A phenylalanine stands out at this site on inositol-1-monophosphatase from the Bacteroidota/Chlorobiota group: it is the only aromatic residue on a mostly helical surface crowded with charges. Against that surface, a 90-residue minibinder lays a five-stranded sheet.

Here is the target: MPLSAELSVAREAALDAASLIRARSAGFDRRDARTKTTHDLVTDVDEAAQRVILERLRGAFPEDAILAEEGGRDGARPLASGRRWIVDPLDGTTNFAHGVPPYAVSIALEDAGEIVVGVVAEVTSGETFCATRGGGLTVDGTPASVSHTEILDEALIATGFPFRDYSYARGYLETFETMIHATRGLRRHGSAAMDLAWTAAGRFDGFFEAGLAPWDVAAGVLLVREGGGTVTGIDGASHPVFSGGLVAAPPALHPAIVDACRPLAGAYASRSETTGERG

And here is the starting binder: SEIEDFLEDQGARVIDESPGEPQVFVARFNGALVIIQVAEDDGRLRARIDVTRRINGVPYYYQFDDEFDDDGNYDDLFDFIRDALDQFRD

Structure prediction before any mutation:
Amino acid sequence: MPLSAELSVAREAALDAASLIRARSAGFDRRDARTKTTHDLVTDVDEAAQRVILERLRGAFPEDAILAEEGGRDGARPLASGRRWIVDPLDGTTNFAHGVPPYAVSIALEDAGEIVVGVVAEVTSGETFCATRGGGLTVDGTPASVSHTEILDEALIATGFPFRDYSYARGYLETFETMIHATRGLRRHGSAAMDLAWTAAGRFDGFFEAGLAPWDVAAGVLLVREGGGTVTGIDGASHPVFSGGLVAAPPALHPAIVDACRPLAGAYASRSETTGERG
Amino acid sequence: SEIEDFLEDQGARVIDESPGEPQVFVARFNGALVIIQVAEDDGRLRARIDVTRRINGVPYYYQFDDEFDDDGNYDDLFDFIRDALDQFRD
Repeated sequence: MPLSAELSVAREAALDAASLIRARSAGFDRRDARTKTTHDLVTDVDEAAQRVILERLRGAFPEDAILAEEGGRDGARPLASGRRWIVDPLDGTTNFAHGVPPYAVSIALEDAGEIVVGVVAEVTSGETFCATRGGGLTVDGTPASVSHTEILDEALIATGFPFRDYSYARGYLETFETMIHATRGLRRHGSAAMDLAWTAAGRFDGFFEAGLAPWDVAAGVLLVREGGGTVTGIDGASHPVFSGGLVAAPPALHPAIVDACRPLAGAYASRSETTGERG
Repeated sequence: SEIEDFLEDQGARVIDESPGEPQVFVARFNGALVIIQVAEDDGRLRARIDVTRRINGVPYYYQFDDEFDDDGNYDDLFDFIRDALDQFRD
């Protein structure tokens, strides 16, 4: 079975990290979670979870490169060749800090610019979403797929708000208003990895967000694709992992979400061009 | 640290150590993931050990809790850790 060793090790790494995050969130010193101690706890747990993941990945695949949250924007490009693990040891850090699920571990393997392994583990429930390219999507070992929803009026759509750079916020709010009127409903859960995993498994019908890093979404992109969904950048054309935003949905629904995202896509593209000119 | 050295002597490999309150150790022991939290509270040591072990891909979770007088040594803590690890020493 191709990629079976890679998937097995990634799943074990994600579950180990989830176990550590759960142990650190238990009542032993939970009372300090909402102060400066809370910031130190999140930093400690994030770093420890990353080390646990890397202990497994480097032990099994010492030649593979690593792309993780620390390291800056310059490493956020597709590889021309070789293999790289893309790791978010704790997606949903605000949710974790406040004790409100979901928050998740996200691990992906990139091979020459293509995501070929994806694992997302929801920490609180232990529910684990796995895929390999061509191997399909499983949730705790059971095959799963995107929903069969074809029209926006029937769709439950996940999203996330701008909160670091507001230069595209008006475009986001225009798209958001369109979606309020056009869909069954919107959900903002606070974890892009989980939004994508739940879209892949058909619990949400689609997902859109901008302002995302590769480690937020790399595993989720593969999960949605292996669940039979379509994933693109927010504009319908750009790279969904490395362009900073994406749309995920069943194929028949995807174009309608991309169309609704035109104001967001335009605003986000202008943000990147303006940033480059000032650089 | 003294606790890190003890864990290594027991055959555990320390992956991470976080200083402070609690002091936290993350280790690998016979394939299991072991997380040990130690805190001092009003002249007592409190300790919690969480172990994750997988059998045929299925995770099993174990938790051990105890507390001891903080009398300037780790003898009781080390006995507690050893007794917990012994359950996974296969």

Every structure is modeled, and every verdict on binding is a prediction from the modeled interface rather than a measurement. We build each mutant on the best design so far, the reference, and compare the two. Substitutions are always in the binder.

## Mutant 1

We begin with Pro22→Asp + Tyr61→Arg. The loop proline rests on target Phe28 and Asp29, and the tyrosine hydrogen-bonds to target Arg22. Predicted binding is greatly reduced. Each new side chain faces a like charge, target Asp29 and Arg22 respectively, so repulsion is a likely cause. Binder Thr52 also loses its hydrogen bond to target Ser19.

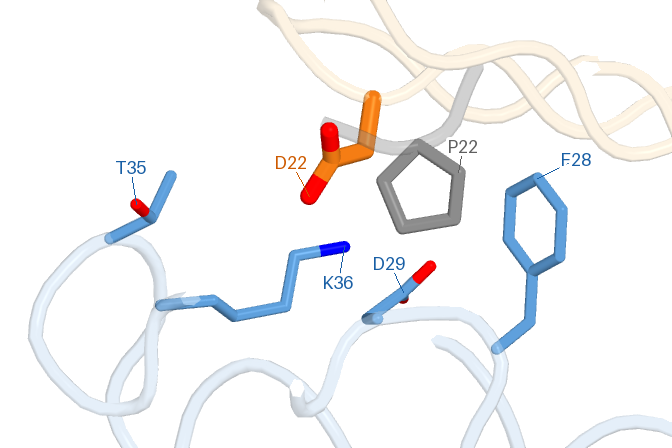
Pro22→Asp, old side chain gray and new orange, with target Phe28 and Asp29 in blue. These views use one predicted model apiece and draw its polar contacts as dashes; the discussion ignores those that don't recur across predictions.

## Mutant 2

In Leu33→Val + Arg46→Asn, the leucine touches target Asp16 and Val52, while the arginine holds target Phe28 by packing and a backbone hydrogen bond. Computed binding goes down sharply. Valine misses Val52, asparagine finds no steady partner, and the bond to target Ser19 disappears again. The shorter side chains probably lack reach.

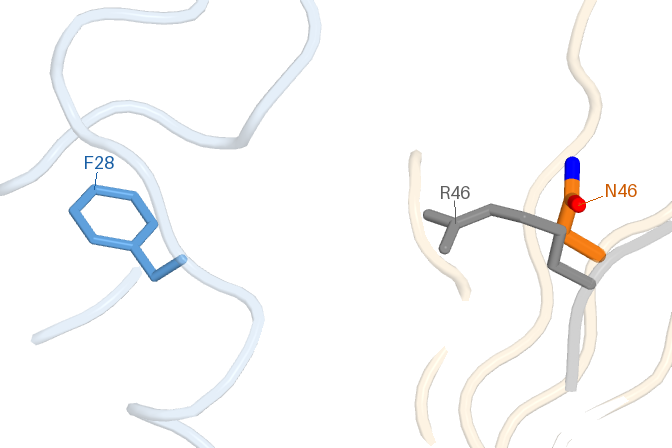
Arg46→Asn beside target Phe28.

## Mutant 3

Pro22→His + Val26→Trp changes the proline on target Phe28 and a second-strand valine on target Leu20. This is predicted to destabilize the complex severely. No reliable pose emerges, so we can only suspect that tryptophan is too bulky here.

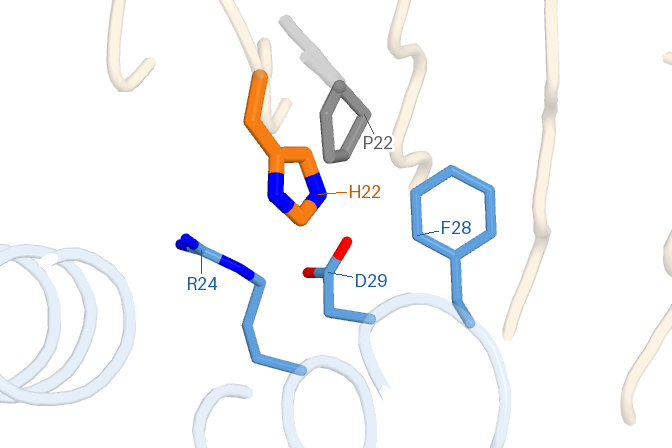
Pro22→His with target Arg24, Phe28 and Asp29.

## Mutant 4

Now take Asp50→Phe + Gly57→Trp. The aspartate lies against target Ala23, and the loop glycine grazes target Arg11. The mutant is predicted to bind more weakly. Phenylalanine keeps Ala23, and tryptophan adds packing with target Arg11 and Glu12, so the contacts don't explain the loss. Perhaps the loop needs glycine's flexibility.

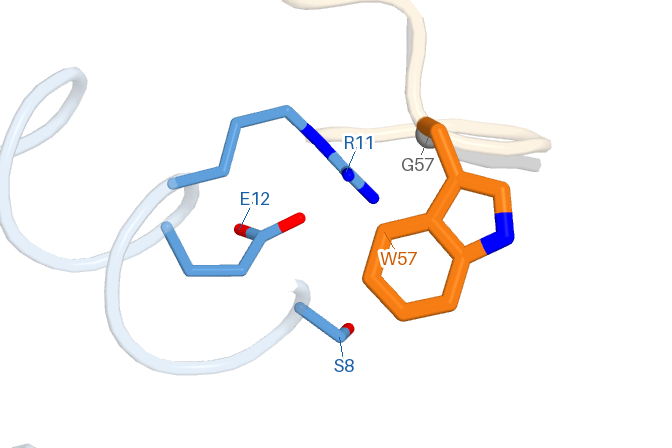
Gly57→Trp near target Arg11 and Glu12.

## Mutant 5

Arg28→Lys + Leu33→Glu + Arg46→Val spans three strands. Binder Arg28 forms salt bridges with target Asp16 and Glu55; the leucine covers target Val52, and the other arginine target Phe28. Predicted binding is much reduced. The binder shifts: lysine keeps only the Asp16 bridge, glutamate turns to target Ser19 and Arg22, and valine hardly reaches Phe28. A charge may suit leucine's nonpolar spot poorly.

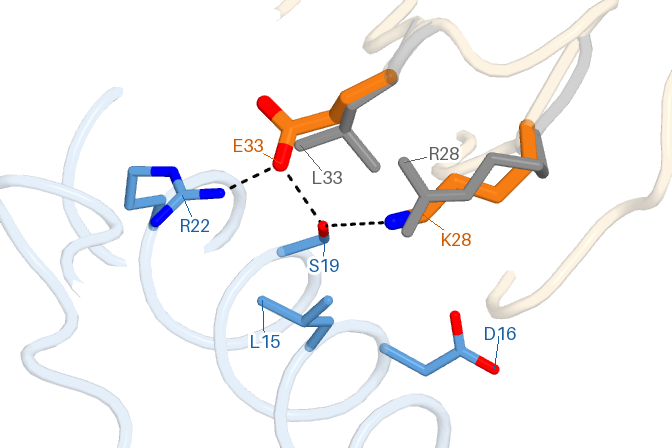
Arg28→Lys + Leu33→Glu, the old binder overlaid on the new pose, with target Asp16, Ser19 and Arg22.

## Mutant 6

Val24→Tyr + Arg48→Phe + Tyr61→Ser alters residues touching target Arg24, Phe28 and Arg22, respectively. The set is predicted to be very damaging. The new tyrosine keeps Arg24, but phenylalanine only brushes target Ala23 and serine has no lasting contact. Hydrogen bonds to target Ser19 and Phe28 vanish too, and these losses probably add up.

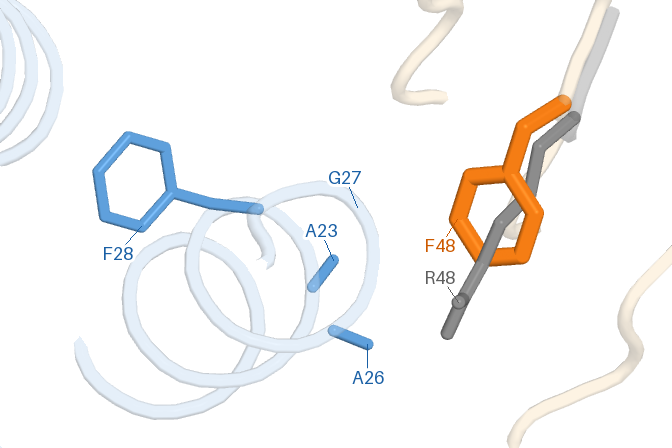
Arg48→Phe with target Ala23 and Phe28.

## Mutant 7

Consider Ile35→Val + Ala39→Leu + Val58→Glu. On the third strand, isoleucine meets target Leu20 and alanine target Phe28; binder Val58 has no steady partner. Predicted binding is improved, and this becomes the reference. Binder Val35 touches both Leu20 and target Ala23, leucine stays on Phe28, and glutamate remains free. Binder Asp41 gains a salt bridge to target Arg34. The sheet may sit better, though no substitution can be singled out.

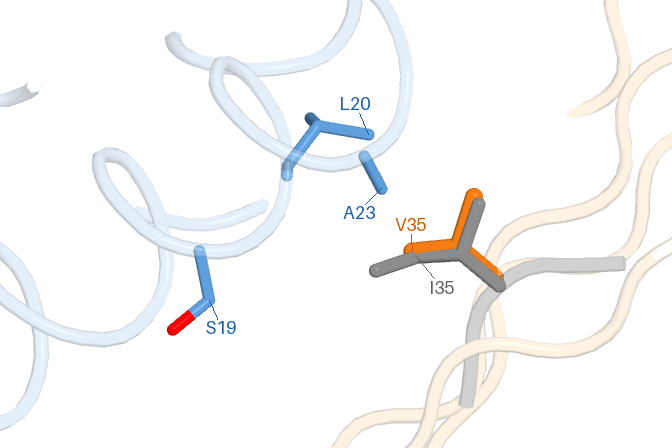
Ile35→Val beside target Leu20 and Ala23.

## Mutant 8

In Arg13→Asn + Val26→Trp, the first-strand arginine pairs with target Glu55, and the valine now just grazes target Leu20 and Val52. Computed binding goes down steeply, with no dependable pose. Both mutants carrying this tryptophan end that way, which suggests crowding.

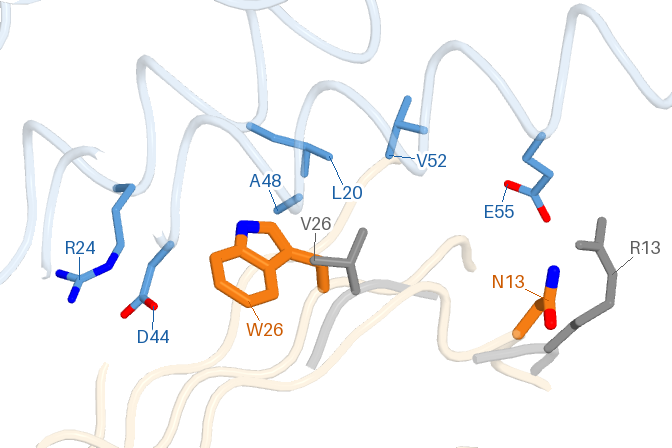
Arg13→Asn + Val26→Trp with target Leu20, Val52 and Glu55.

## Mutant 9

Arg13→Tyr + Leu39→Ala replaces the same partner of target Glu55, along with the leucine on target Phe28. Predicted binding is essentially unchanged, and the reference stays. Tyrosine scarcely meets Glu55, while alanine still touches Phe28, joined by binder Arg48. Apparently neither this salt bridge nor leucine's bulk is essential.

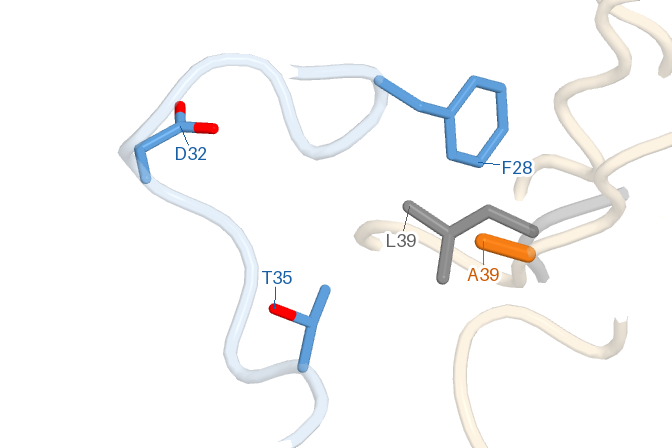
Leu39→Ala near target Phe28 and Asp32.

## Mutant 10

Next comes Ser18→Val + Asp41→Phe + Arg54→Lys. Serine hydrogen-bonds to target Asp44, aspartate pairs with target Arg34, and arginine engages target Asp16 and the Glu12 backbone. The mutant is predicted to bind more weakly. All those polar links go, although valine touches Asp44 and lysine pairs with the Glu12 side chain, near positive target Arg11. That seems a poor exchange.

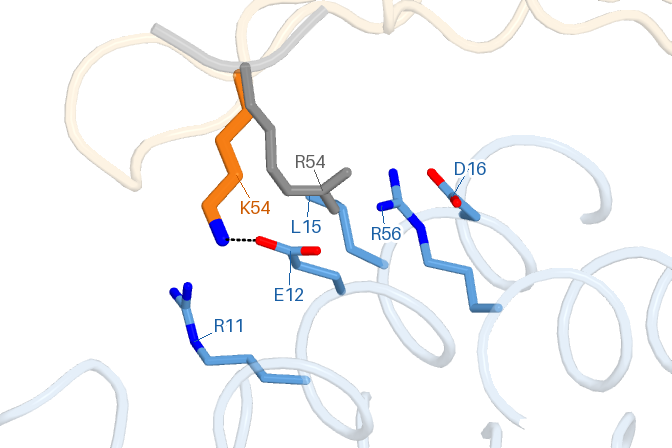
Arg54→Lys among target Arg11, Glu12 and Asp16.

## Mutant 11

In Asp16→Tyr + Leu39→Arg + Thr52→Ser, the binder's aspartate pairs with target Arg51, leucine meets target Phe28, and threonine bonds to target Ser19. The changes are predicted to be tolerated, without gain, so the reference holds. Tyrosine lies along the target helix from Asp44 to Arg51, serine preserves the Ser19 bond, and arginine leaves Phe28. Gains and losses may cancel.

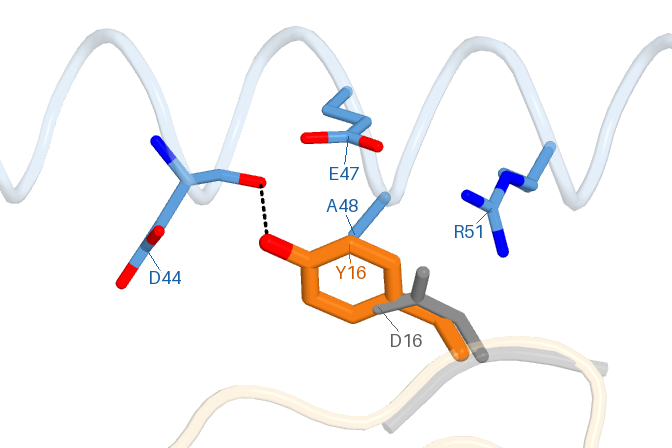
Asp16→Tyr against target Asp44, Glu47, Ala48 and Arg51.

## Mutant 12

Turn to Gln37→Ile + Arg54→Tyr. Glutamine touches target Phe28 and bonds to the target's Ala23 backbone; the fourth-strand arginine pairs with target Asp16 but sits near target Arg56. Computed binding goes up, giving a new reference. Isoleucine nestles against Ala23 and Phe28. Tyrosine covers target Glu12, Leu15 and Asp16, hydrogen-bonding to both acidic residues, and binder Glu58 now pairs with target Arg11. Better packing and less repulsion could both contribute.

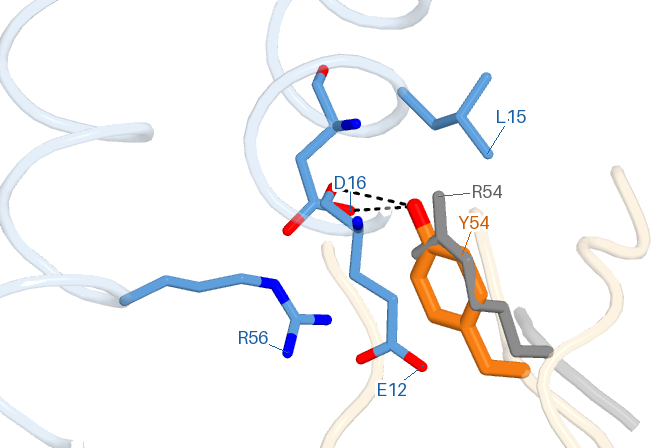
Arg54→Tyr with target Glu12, Leu15, Asp16 and Arg56.

## Mutant 13

With Ser18→Gly + Arg28→Glu, we change a serine bonded to target Lys36 and Asp44, and the arginine bridging target Asp16 and Glu55. The pair is predicted to destabilize the complex strongly. Neither replacement holds a contact. Glycine has no hydroxyl to offer, and the acids that welcome arginine presumably repel glutamate.

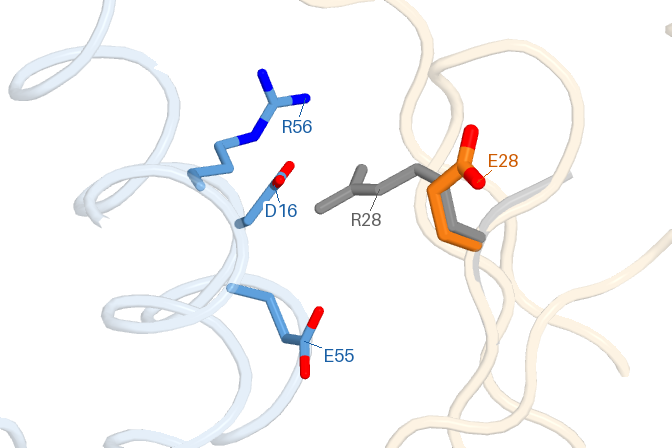
Arg28→Glu with target Asp16, Glu55 and Arg56.

## Mutant 14

In Ile15→His + Glu21→Thr + Val24→Gln, isoleucine lies across target Arg51, Val52 and Glu55, glutamate meets target Thr35, and valine target Arg24. Predicted binding is sharply reduced. All three newcomers make hydrogen bonds, but histidine gives up Arg51 and Val52. Those bonds apparently cannot replace nonpolar packing.

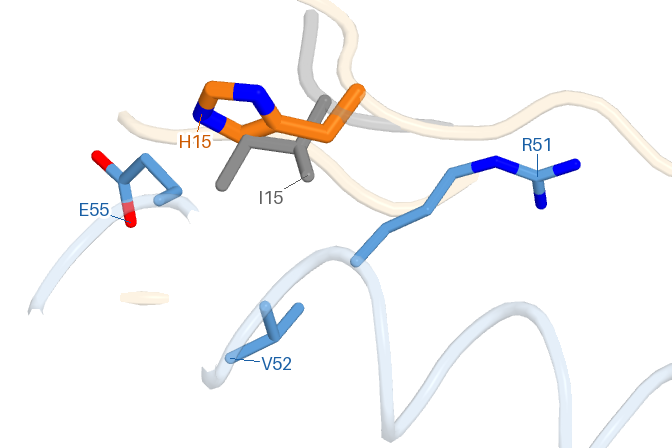
Ile15→His beside target Arg51, Val52 and Glu55.

## Mutant 15

Asp41→Asn + Tyr54→His changes an acid near target Asp32 and the ring on target Glu12, Leu15 and Asp16. Predicted binding is about unchanged, and we keep the reference. Asparagine has no steady contact, while histidine still covers Glu12 and Leu15 and bonds to Asp16. Another polar ring seems able to do tyrosine's job.

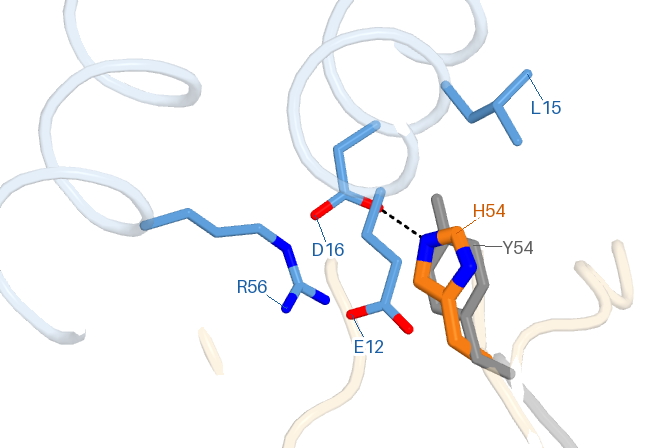
Tyr54→His with target Glu12, Leu15 and Asp16.

## Mutant 16

Glu21→Arg + Tyr54→Arg + Gln63→Arg replaces the loop glutamate on target Thr35, that same ring, and an unpartnered glutamine. Computed binding goes down. Binder Arg21 approaches target Arg34, and binder Arg63 makes little contact. Binder Arg54 pairs with target Asp16 but leaves target Leu15 and neighbors target Arg56. Like charges and lost packing plausibly share the blame.

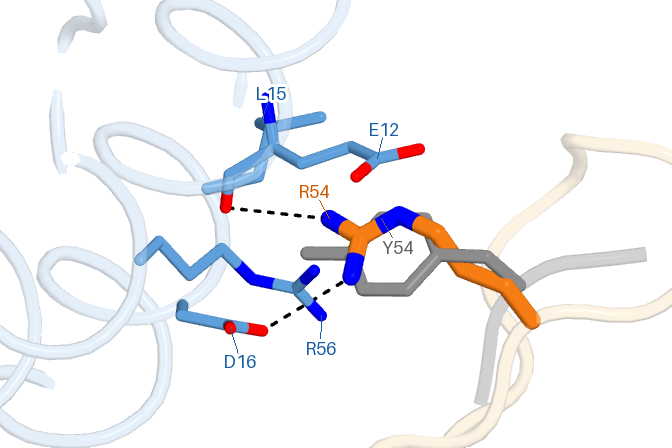
Tyr54→Arg with target Leu15, Asp16 and Arg56.

## Mutant 17

In Arg13→Lys + Glu21→Asp + Ala47→Gly, arginine pairs with target Glu55, glutamate's backbone bonds to target Thr35, and alanine skims target Phe28. These are predicted to be tolerated, with no real change, and the reference stands. Lysine and aspartate lose their partners while glycine still skims Phe28, suggesting that the lost contacts matter little.

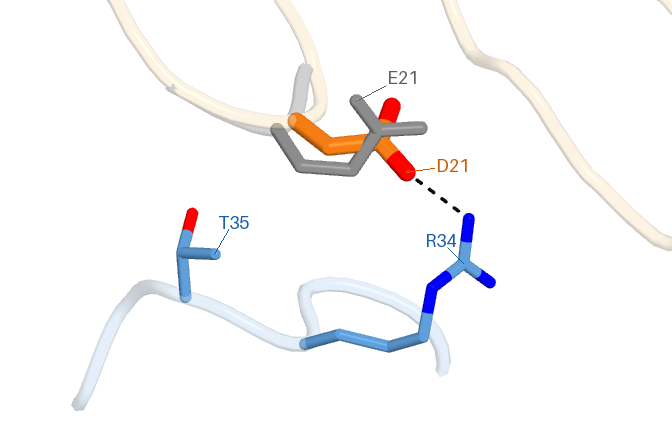
Glu21→Asp near target Arg34 and Thr35.

## What the predictions favor

The best design is mutant 12, carrying Ile35→Val + Gln37→Ile + Ala39→Leu + Arg54→Tyr + Val58→Glu. Its interface is modeled with confidence, and it is predicted to bind far more tightly than the start.

Here is its sequence: SEIEDFLEDQGARVIDESPGEPQVFVARFNGALVVIIVLEDDGRLRARIDVTRYINGEPYYYQFDDEFDDDGNYDDLFDFIRDALDQFRD

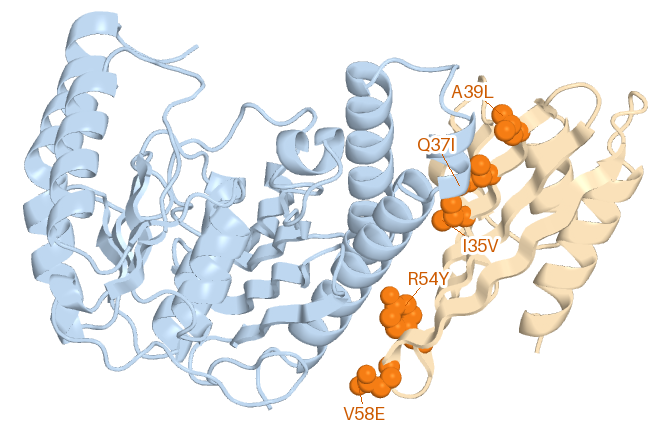
The final complex, target pale blue and binder pale orange, with side chains that differ from the start as orange spheres.

Because substitutions come in groups, each position's role is an inference. The predictions favor modest nonpolar side chains across the sheet: binder Ile15 and Leu33 on target Val52, and binder Val35 and Ile37 over target Leu20, Ala23 and Phe28. They favor arginine at binder position 28, between target Asp16 and Glu55, and a polar ring, tyrosine or histidine, at 54. Hydroxyls at binder positions 18 and 52, facing target Asp44 and Ser19, look worth keeping, as does binder Arg46 on target Phe28. Binder positions 13 and 39 appear more forgiving.

The predictions argue against tryptophan at binder position 26, polar replacements at 15 or 33, and new charges beside like charges on the target.